Client: The target is a hemerythrin-like, metal-binding protein, with this sequence: MAFLKWSESLSVHVTEIDEQHQKLIQLINTLHDAMLEKKGKEVLGKILDELAAYTVYHFSTEEKYMEQCGYPGLAFHKKEHDTFVGKVESLIQDYQANKLGITIELMTFLKDWVSNHIQITDKKYSDTFNKNGII

The starting nanobody is: EVQLVESGGGLVQPGGSLTLSCAASGFTFSTYVMAWYRQAPGKKRELVAGVHGENGTVYMDSVKGRFTISRDNAKNSVYLQMNSLRAEDTAVYYCAAIRLRNRSPPYWGQGTLVTVSS

The predicted pose of the binder on its target:
């Protein structure tokens, strides 16, 4: 069973964004599986950097559409994005400095944050995006 | 003033190779995700590849295994090595810089044309 499983309940009714969410979920699962298999520091560090790169790309895509649509929730949504990216950057820095390992507690935090963000915060833009032709 | 200057585009035959380069200035290069996007005629601009840190790379599925993104923080440069080029890779390629925190819209270069044609 995957650590974080895609289901239609996670859809935000925008095809491009649903595909990006599935890729983000895939990266989280890859990090989790590498942690369980006790992969080395270089392997886990590479996956963390890949997660950061994809996360920033994904959030930039969402924020672009929010701005194009005049979505009134952009400021709150962007602050959630910045908080998460800040935590990912801190994790990478601490991991590179040998100050922490990748633990199931950390993986659970990443899983819960992403799942809750999609189900609660992202879904709020669905109607606005669809009304503006972003489907 | 932020500048992203692409180079290396041109006309190439199918199966050929090109290396695109992007020289960056006006921002702290190491704190950005660097990316290549492309826009084919009549299509929307789409991500091709991105990189964070030394080795955190992401690729669109259709270029994985053929294209390699890399960055040189000392030269403030990002590169896209494109191998086994196909007609479907014909597009204007754009260098992009995406700030990790406090994101503004991405910075964009002016683009470099890649044409894959026999």
């Amino acid at each position: 069973m995957a650590f974080l499983k895609w289901s239609e309940s996670l859809s935000v009714h925008v095809t491009e964004i649903d595909e990006q969410h599935q890729k983000l979920i895939q990266l989280i699962n890859t990090l989790h599986d590498a942690m369980l298999e006790k992969k080395g520091k270089e392997v886990l560090g590479k996956i963390l950097d890949e997660l950061a790169a994809y996360t920033v790309y994904h959030f930039s895509t969402e924020e672009k559409y929010m701005e194009q649509c005049g979505y009134p929730g952009l400021a709150f949504h962007k602050k959630e994005h910045d908080t998460f990216v800040g935590k990912v950057e801190s994790l990478i820095q601490d991991y590179q400095a040998n100050k922490l390992g990748i633990t199931i507690e950390l993986m659970t935090f990443l899983k819960d944050w992403v799942s809750n963000h999609i189900q609660i915060t992202d879904k709020k833009y669905s109607d606005t995006f669809n009304k503006n032709g972003i489907i | 003033e932020v500048q992203l200057v692409e180079s290396g585009g041109g006309l190439v035959q199918p199966g050929g190779s090109l290396t695109l380069s992007c020289a960056a200035s006006g921002f702290t290069f190491s704190t950005y995700v660097m990316a290549w996007y492309r826009q084919a005629p009549g299509k929307k601009r789409e991500l091709v590849a991105g990189v964070h840190g030394e080795n955190g790379t992401v690729y669109m599925d259709s270029v994985k295994g053929r294209f390699t993104i890399s960055r040189d923080n000392a030269k403030n440069s990002v590169y896209l090595q494109m191998n086994s080029l196909r007609a479907e890779d014909t597009a204007v390629y754009y260098c992009a810089a995406i700030r990790l925190r406090n994101r503004s819209p991405p910075y964009w270069g002016q683009g470099t044309l890649v044409t894959v044609s026999s």

Consultant: Every structure and binding effect discussed here, however plausible, is computed rather than measured.

Client: Numbering each chain sequentially, what does Arg103→Ala do in the binder's CDR3 loop?

Consultant: It outperforms the starting design in silico and becomes the incumbent. Arginine forms salt bridges with target Glu63 and Asp82, but sits near the positive Lys78. Alanine simply rests against Asp82, while binder Lys44 gains contact with target Lys64 and Gln68. Relief from repulsion or crowding may outweigh the lost bridges.

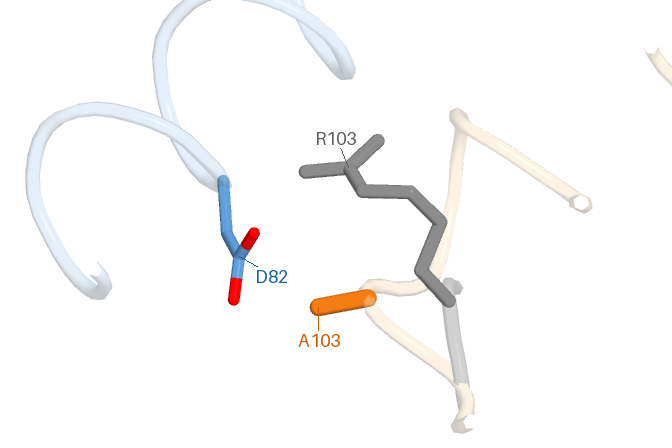
Arg103→Ala beside target Asp82, with the old side chain gray, the new one orange and target residues blue. In every panel, a dashed line is a polar contact in that particular model; only those that persist from model to model count as bonds in the text.

Client: What about Ala103→Pro at the same position?

Consultant: The predicted effect is positive, so proline stays. It keeps the contact with target Asp82, and binder Arg101 now meets target Ser90. Proline's ring restricts the backbone, which may hold the loop in a suitable shape.

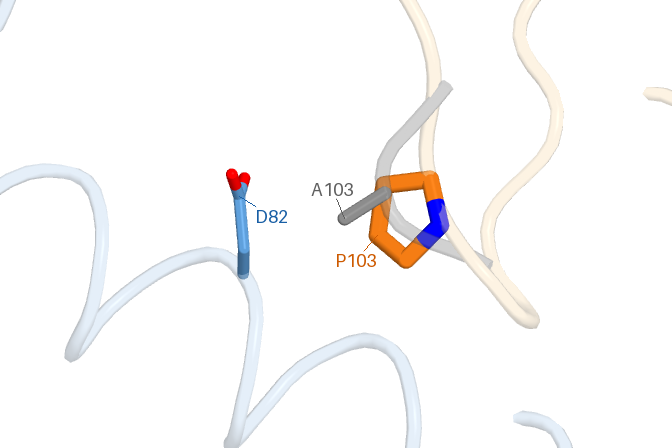
Ala103→Pro next to target Asp82.

Client: How does Val58→Gly in CDR2 fare together with Arg101→His in CDR3?

Consultant: This mutant is far inferior by the score. In the incumbent, Val58 lies against target Ala53, Tyr54 and Tyr57, and Arg101 hydrogen-bonds to target Ser90 and Gln93. The mutant cannot be placed reliably. Glycine removes a nonpolar side chain, but either mutation could be responsible.

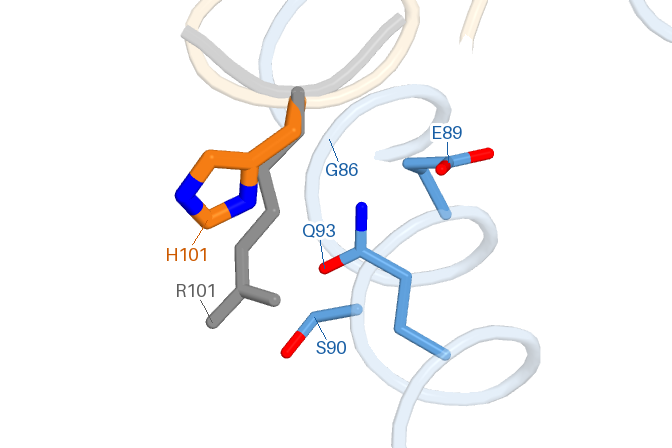
Arg101→His with target Gly86, Glu89, Ser90 and Gln93.

Client: And Val58→Ala with Arg101→Ser?

Consultant: The pair gives a better predicted binder, and both mutations carry forward. Alanine reaches the same target residues as valine. Serine gives up arginine's hydrogen bonds and only grazes target Gly86 and Glu89. Nearby, binder Pro103 gains target Val85, and binder Ser104 hydrogen-bonds to target Lys78 and Asp82. The loop may settle better, though neither mutation can be credited alone.

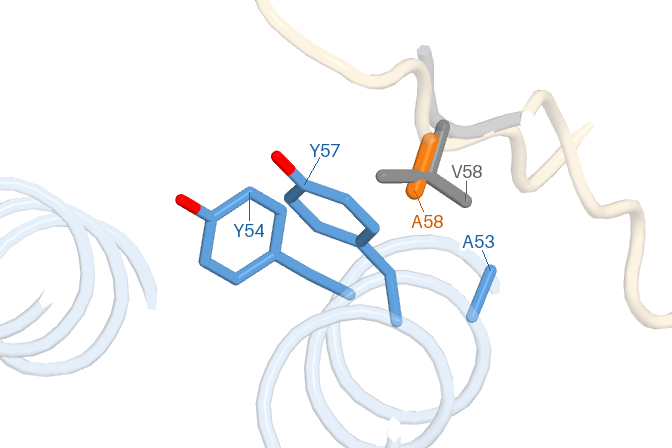
Val58→Ala with target Ala53, Tyr54 and Tyr57.

Client: What happens with Ser104→Glu in CDR3?

Consultant: It is predicted to destabilize the complex severely. Serine's hydrogen bonds to target Lys78 and Asp82 vanish, glutamate finds no lasting partner, and binder Pro103 loses target Val85. An acid might seem suited to Lys78, but the neighboring Asp82 may repel it.

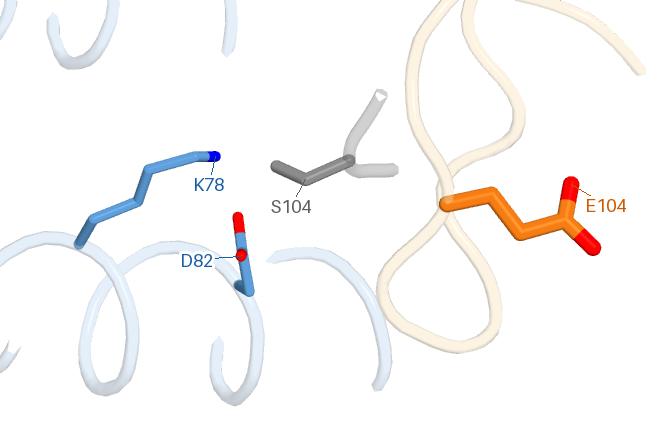
Ser104→Glu with target Lys78 and Asp82.

Client: What does Leu100→Tyr do, earlier in that loop?

Consultant: It underperforms badly in silico. Leucine lies against target Val85 and Glu89, and its backbone hydrogen-bonds to that of target Gly86. No dependable arrangement emerges with tyrosine, whose rigid ring may be too large so close to the helix.

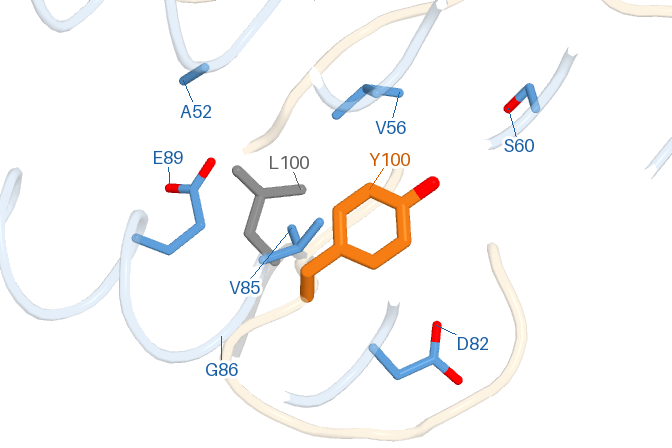
Leu100→Tyr amid target residues including Val85, Gly86 and Glu89.

Client: How about Thr31→Asn in CDR1 with Gly53→Glu in CDR2?

Consultant: The predicted effect is strongly negative. Binder Thr31 only brushes target Glu89, as binder Gly53 does target Asp49. The mutant's placement is uncertain. A new acid near Asp49 could be repelled, but its effect cannot be separated from the asparagine's.

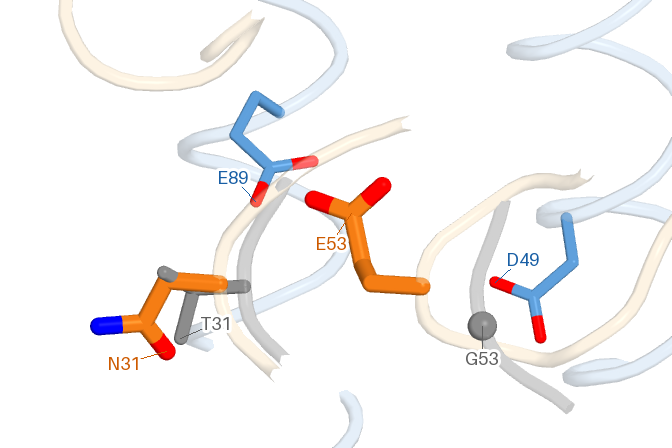
Gly53→Glu and Thr31→Asn overlaid on the incumbent's pose, with target Asp49 and Glu89.

Client: And Asn55→Glu in CDR2?

Consultant: That is a much poorer predicted binder, with no trustworthy docking. Asparagine makes only faint contact with target Lys46, which does little to explain the drop. Glutamate could in principle pair with that lysine, but the target's nearby Asp49 and Glu50 may disfavor more negative charge.

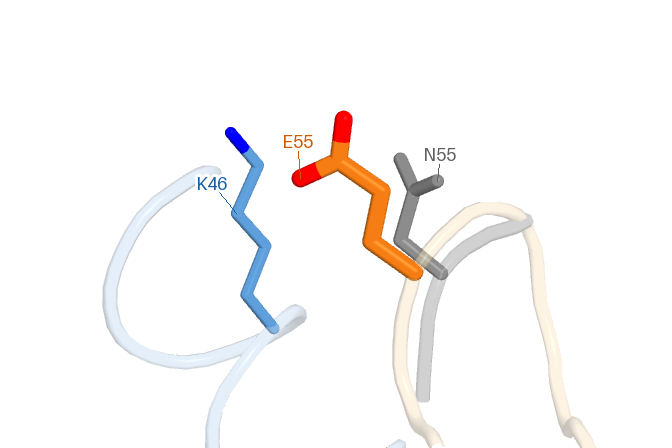
Asn55→Glu beside target Lys46.

Client: What comes of Pro103→Tyr in CDR3?

Consultant: By the score, it is far inferior. Proline contacts target Asp82 and Val85, whereas tyrosine meets Asp82 and Thr83, and binder Ser104 loses its hydrogen bonds. Exchanging proline's constraint for a bulky ring plausibly shifts the loop.

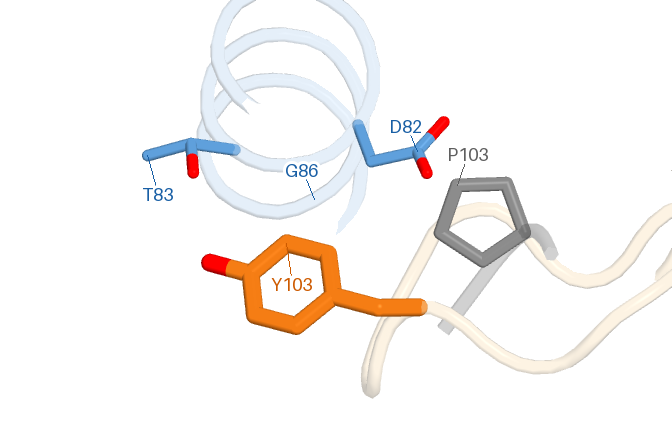
Pro103→Tyr in the mutant's pose, with target Asp82, Thr83 and Gly86.

Client: What about Gly53→Phe and Ala58→His, both in CDR2?

Consultant: Together they greatly underperform the incumbent in silico, leaving the binding mode unresolved. Binder Gly53 skims target Asp49, and Ala58 nestles against target Ala53, Tyr54 and Tyr57. Either new ring might crowd this helix.

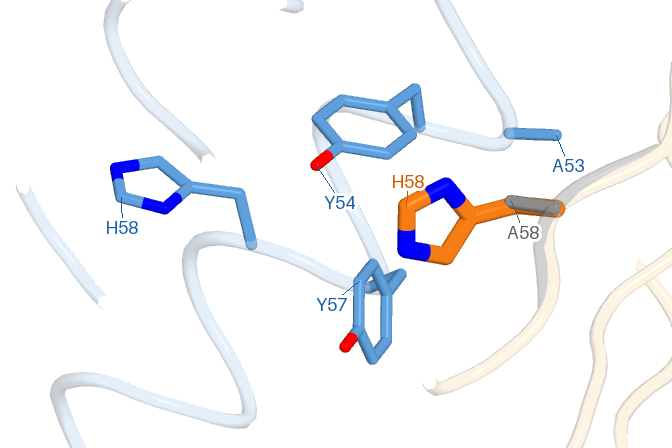
Ala58→His overlaid on the incumbent's pose, with the target's Ala53, Tyr54, Tyr57 and His58.

Client: How does Leu100→Gly compare with the incumbent?

Consultant: It is a far poorer predicted binder and cannot be docked with confidence. Glycine could still make the backbone hydrogen bond to target Gly86, but has no side chain to cover Val85 and Glu89. Lost packing and added flexibility probably both matter.

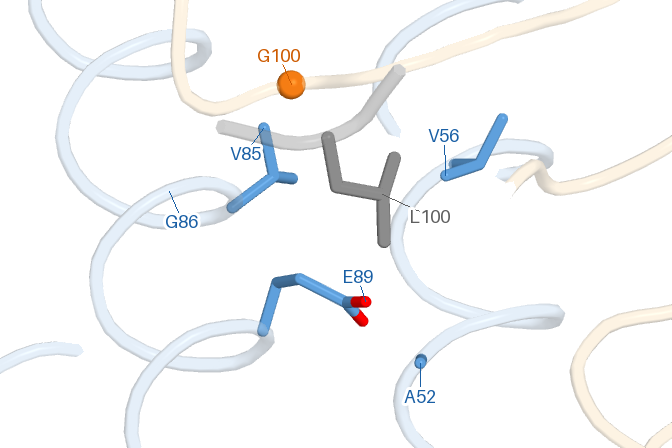
Leu100→Gly overlaid on the incumbent's pose, with target residues including Val85, Gly86 and Glu89.

Client: And Leu100→Val combined with Ser104→His?

Consultant: The combination is predicted to destabilize the complex greatly. Valine preserves leucine's contacts with target Val85, Gly86 and Glu89, but histidine fails to hold serine's partners, target Lys78 and Asp82. Binder Leu47 and Pro103 also lose target Val56 and Val85, respectively. The same losses accompany Ser104→Glu, which casts suspicion on histidine without clearing valine.

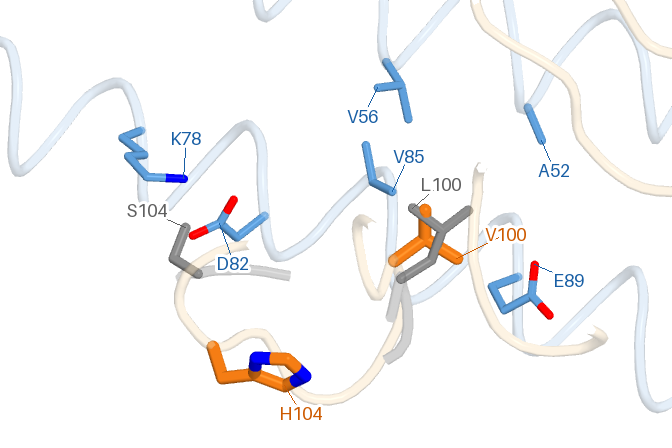
Leu100→Val and Ser104→His with target residues including Lys78, Asp82, Val85 and Glu89.

Client: What does Ala58→Trp do by itself?

Consultant: Its predicted effect is sharply negative, and no credible bound position appears. Alanine and valine both fit against target Ala53, Tyr54 and Tyr57. Those tyrosines might seem to invite an aromatic partner, but there is probably no room for tryptophan.

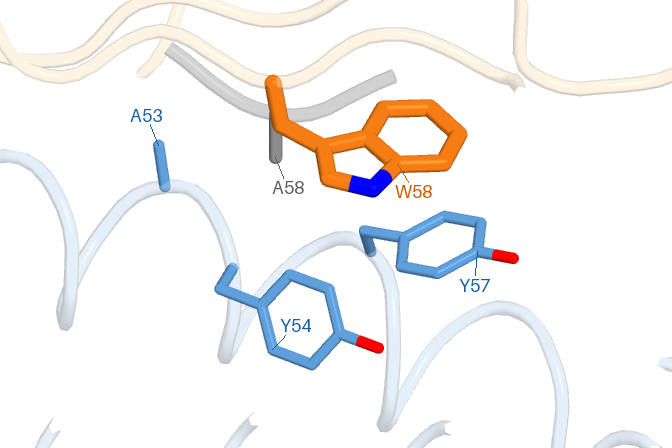
Ala58→Trp with target Ala53, Tyr54 and Tyr57.

Client: What about Gly56→Leu, also in CDR2?

Consultant: This mutant is inferior by the score, by a wide margin, and its contacts are uncertain. Glycine lightly touches target Asp49, Glu50 and Ala53. Leucine may not fit that gap, or the loop may need backbone angles that glycine adopts more easily.

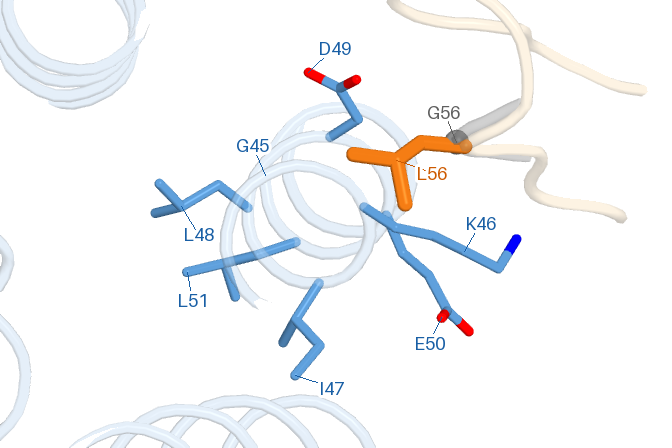
Gly56→Leu overlaid on the incumbent's pose, along target Gly45 through Leu51.

Client: How does His52→Tyr in CDR2 do with Pro103→Arg?

Consultant: It underperforms in silico. Binder His52 hydrogen-bonds to target Asp49 and Glu89 while leaning on Ala52 and Ile92. Tyrosine retains the packing without those bonds. Arginine restores the salt bridges to target Glu63 and Asp82, along with the like charge near Lys78. Binder Ser101 gains hydrogen bonds to target Glu89, while binder Ser104 loses its bond to Asp82. Either mutation could account for the net loss.

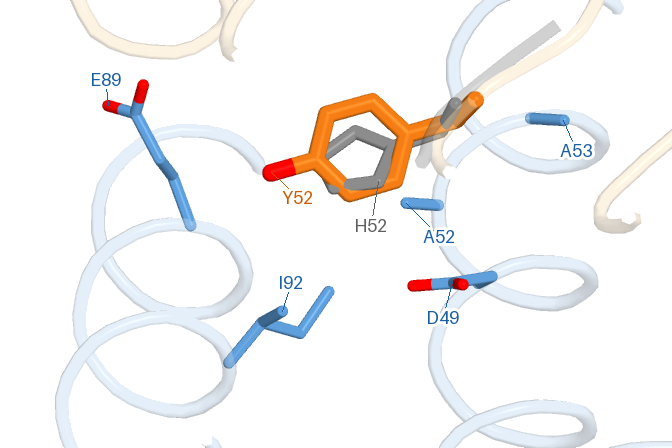
His52→Tyr with target Asp49, Ala52, Ala53, Glu89 and Ile92.

Client: And His52→Arg with Pro103→Lys?

Consultant: The result is a poorer predicted binder. Arginine turns histidine's hydrogen bonds into salt bridges with target Asp49 and Glu89. Lysine, however, scarcely reaches target Asp82 and lacks proline's contact with Val85, and binder Ser104 loses its hydrogen bonds. A disturbed CDR3 could mask a benefit from arginine, whose own effect remains unknown.

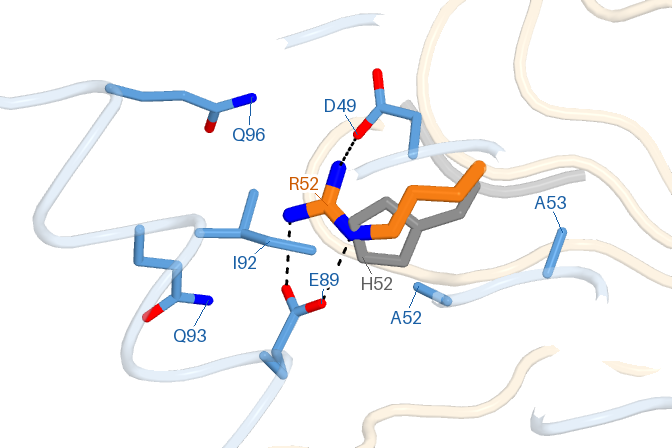
His52→Arg with target residues including Asp49, Ala52 and Glu89.

Client: What is the effect of Ser104→Asn?

Consultant: It is about level by the score, so the incumbent stays. Asparagine rests against target Lys78 without serine's hydrogen bonds to Lys78 and Asp82. Those bonds therefore seem dispensable when a compact, neutral residue keeps contact.

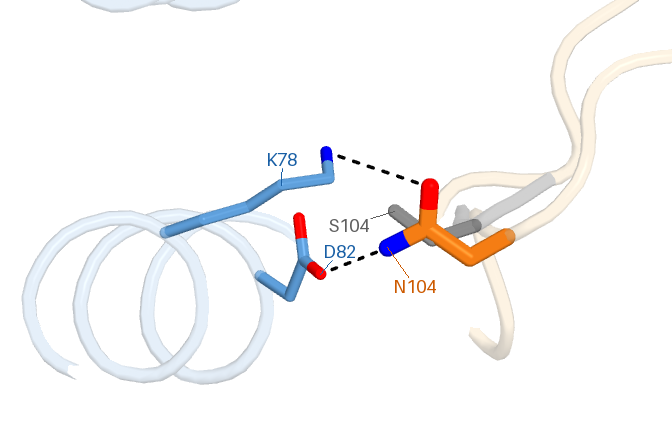
Ser104→Asn with target Lys78 and Asp82.

Client: And Ser104→Tyr?

Consultant: The predicted effect is negative. Tyrosine gives up the bonds to target Lys78 and Asp82 and makes no consistent contact in return. Like glutamate and histidine, it may be too large to settle there.

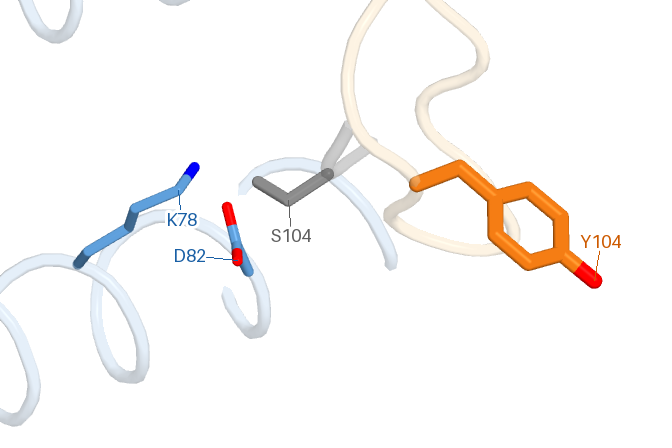
Ser104→Tyr with target Lys78 and Asp82.

Client: Which design comes out best overall?

Consultant: The incumbent carrying Val58→Ala, Arg101→Ser and Arg103→Pro. It far outperforms the start in silico, and its interface is predicted with confidence. Its sequence is: EVQLVESGGGLVQPGGSLTLSCAASGFTFSTYVMAWYRQAPGKKRELVAGVHGENGTAYMDSVKGRFTISRDNAKNSVYLQMNSLRAEDTAVYYCAAIRLSNPSPPYWGQGTLVTVSS

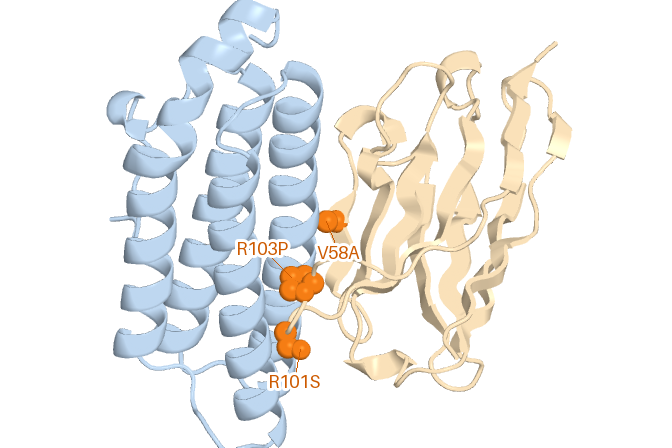
The final complex, with the target pale blue, the binder pale orange and the side chains that differ from the start as orange spheres.

Client: So what does this target want from a binder?

Consultant: The predictions favor a close fit against its helices. In CDR3, they prefer leucine at 100 against target Val85 and Glu89, proline at 103 against Asp82 and Val85, and a small, neutral, polar residue at 104 beside Lys78. Serine suffices at 101, at least alongside Ala58.

In CDR2, they favor a small nonpolar residue at 58 against target Ala53, Tyr54 and Tyr57, and glycine at 56. Keeping Gly53, and His52 between target Asp49 and Glu89, also looks prudent, although that evidence comes from paired mutations. The binder's framework contributes too: Leu47 and Met60 cover target Tyr57, and binder Glu46 pairs with target Lys64.

The predictions disfavor large aromatic rings at binder positions 58, 100, 103 and 104, glutamate at 55 or 104, and removing the side chain at 100. Even where a long side chain offers salt bridges, as at 103, they can prefer a compact one.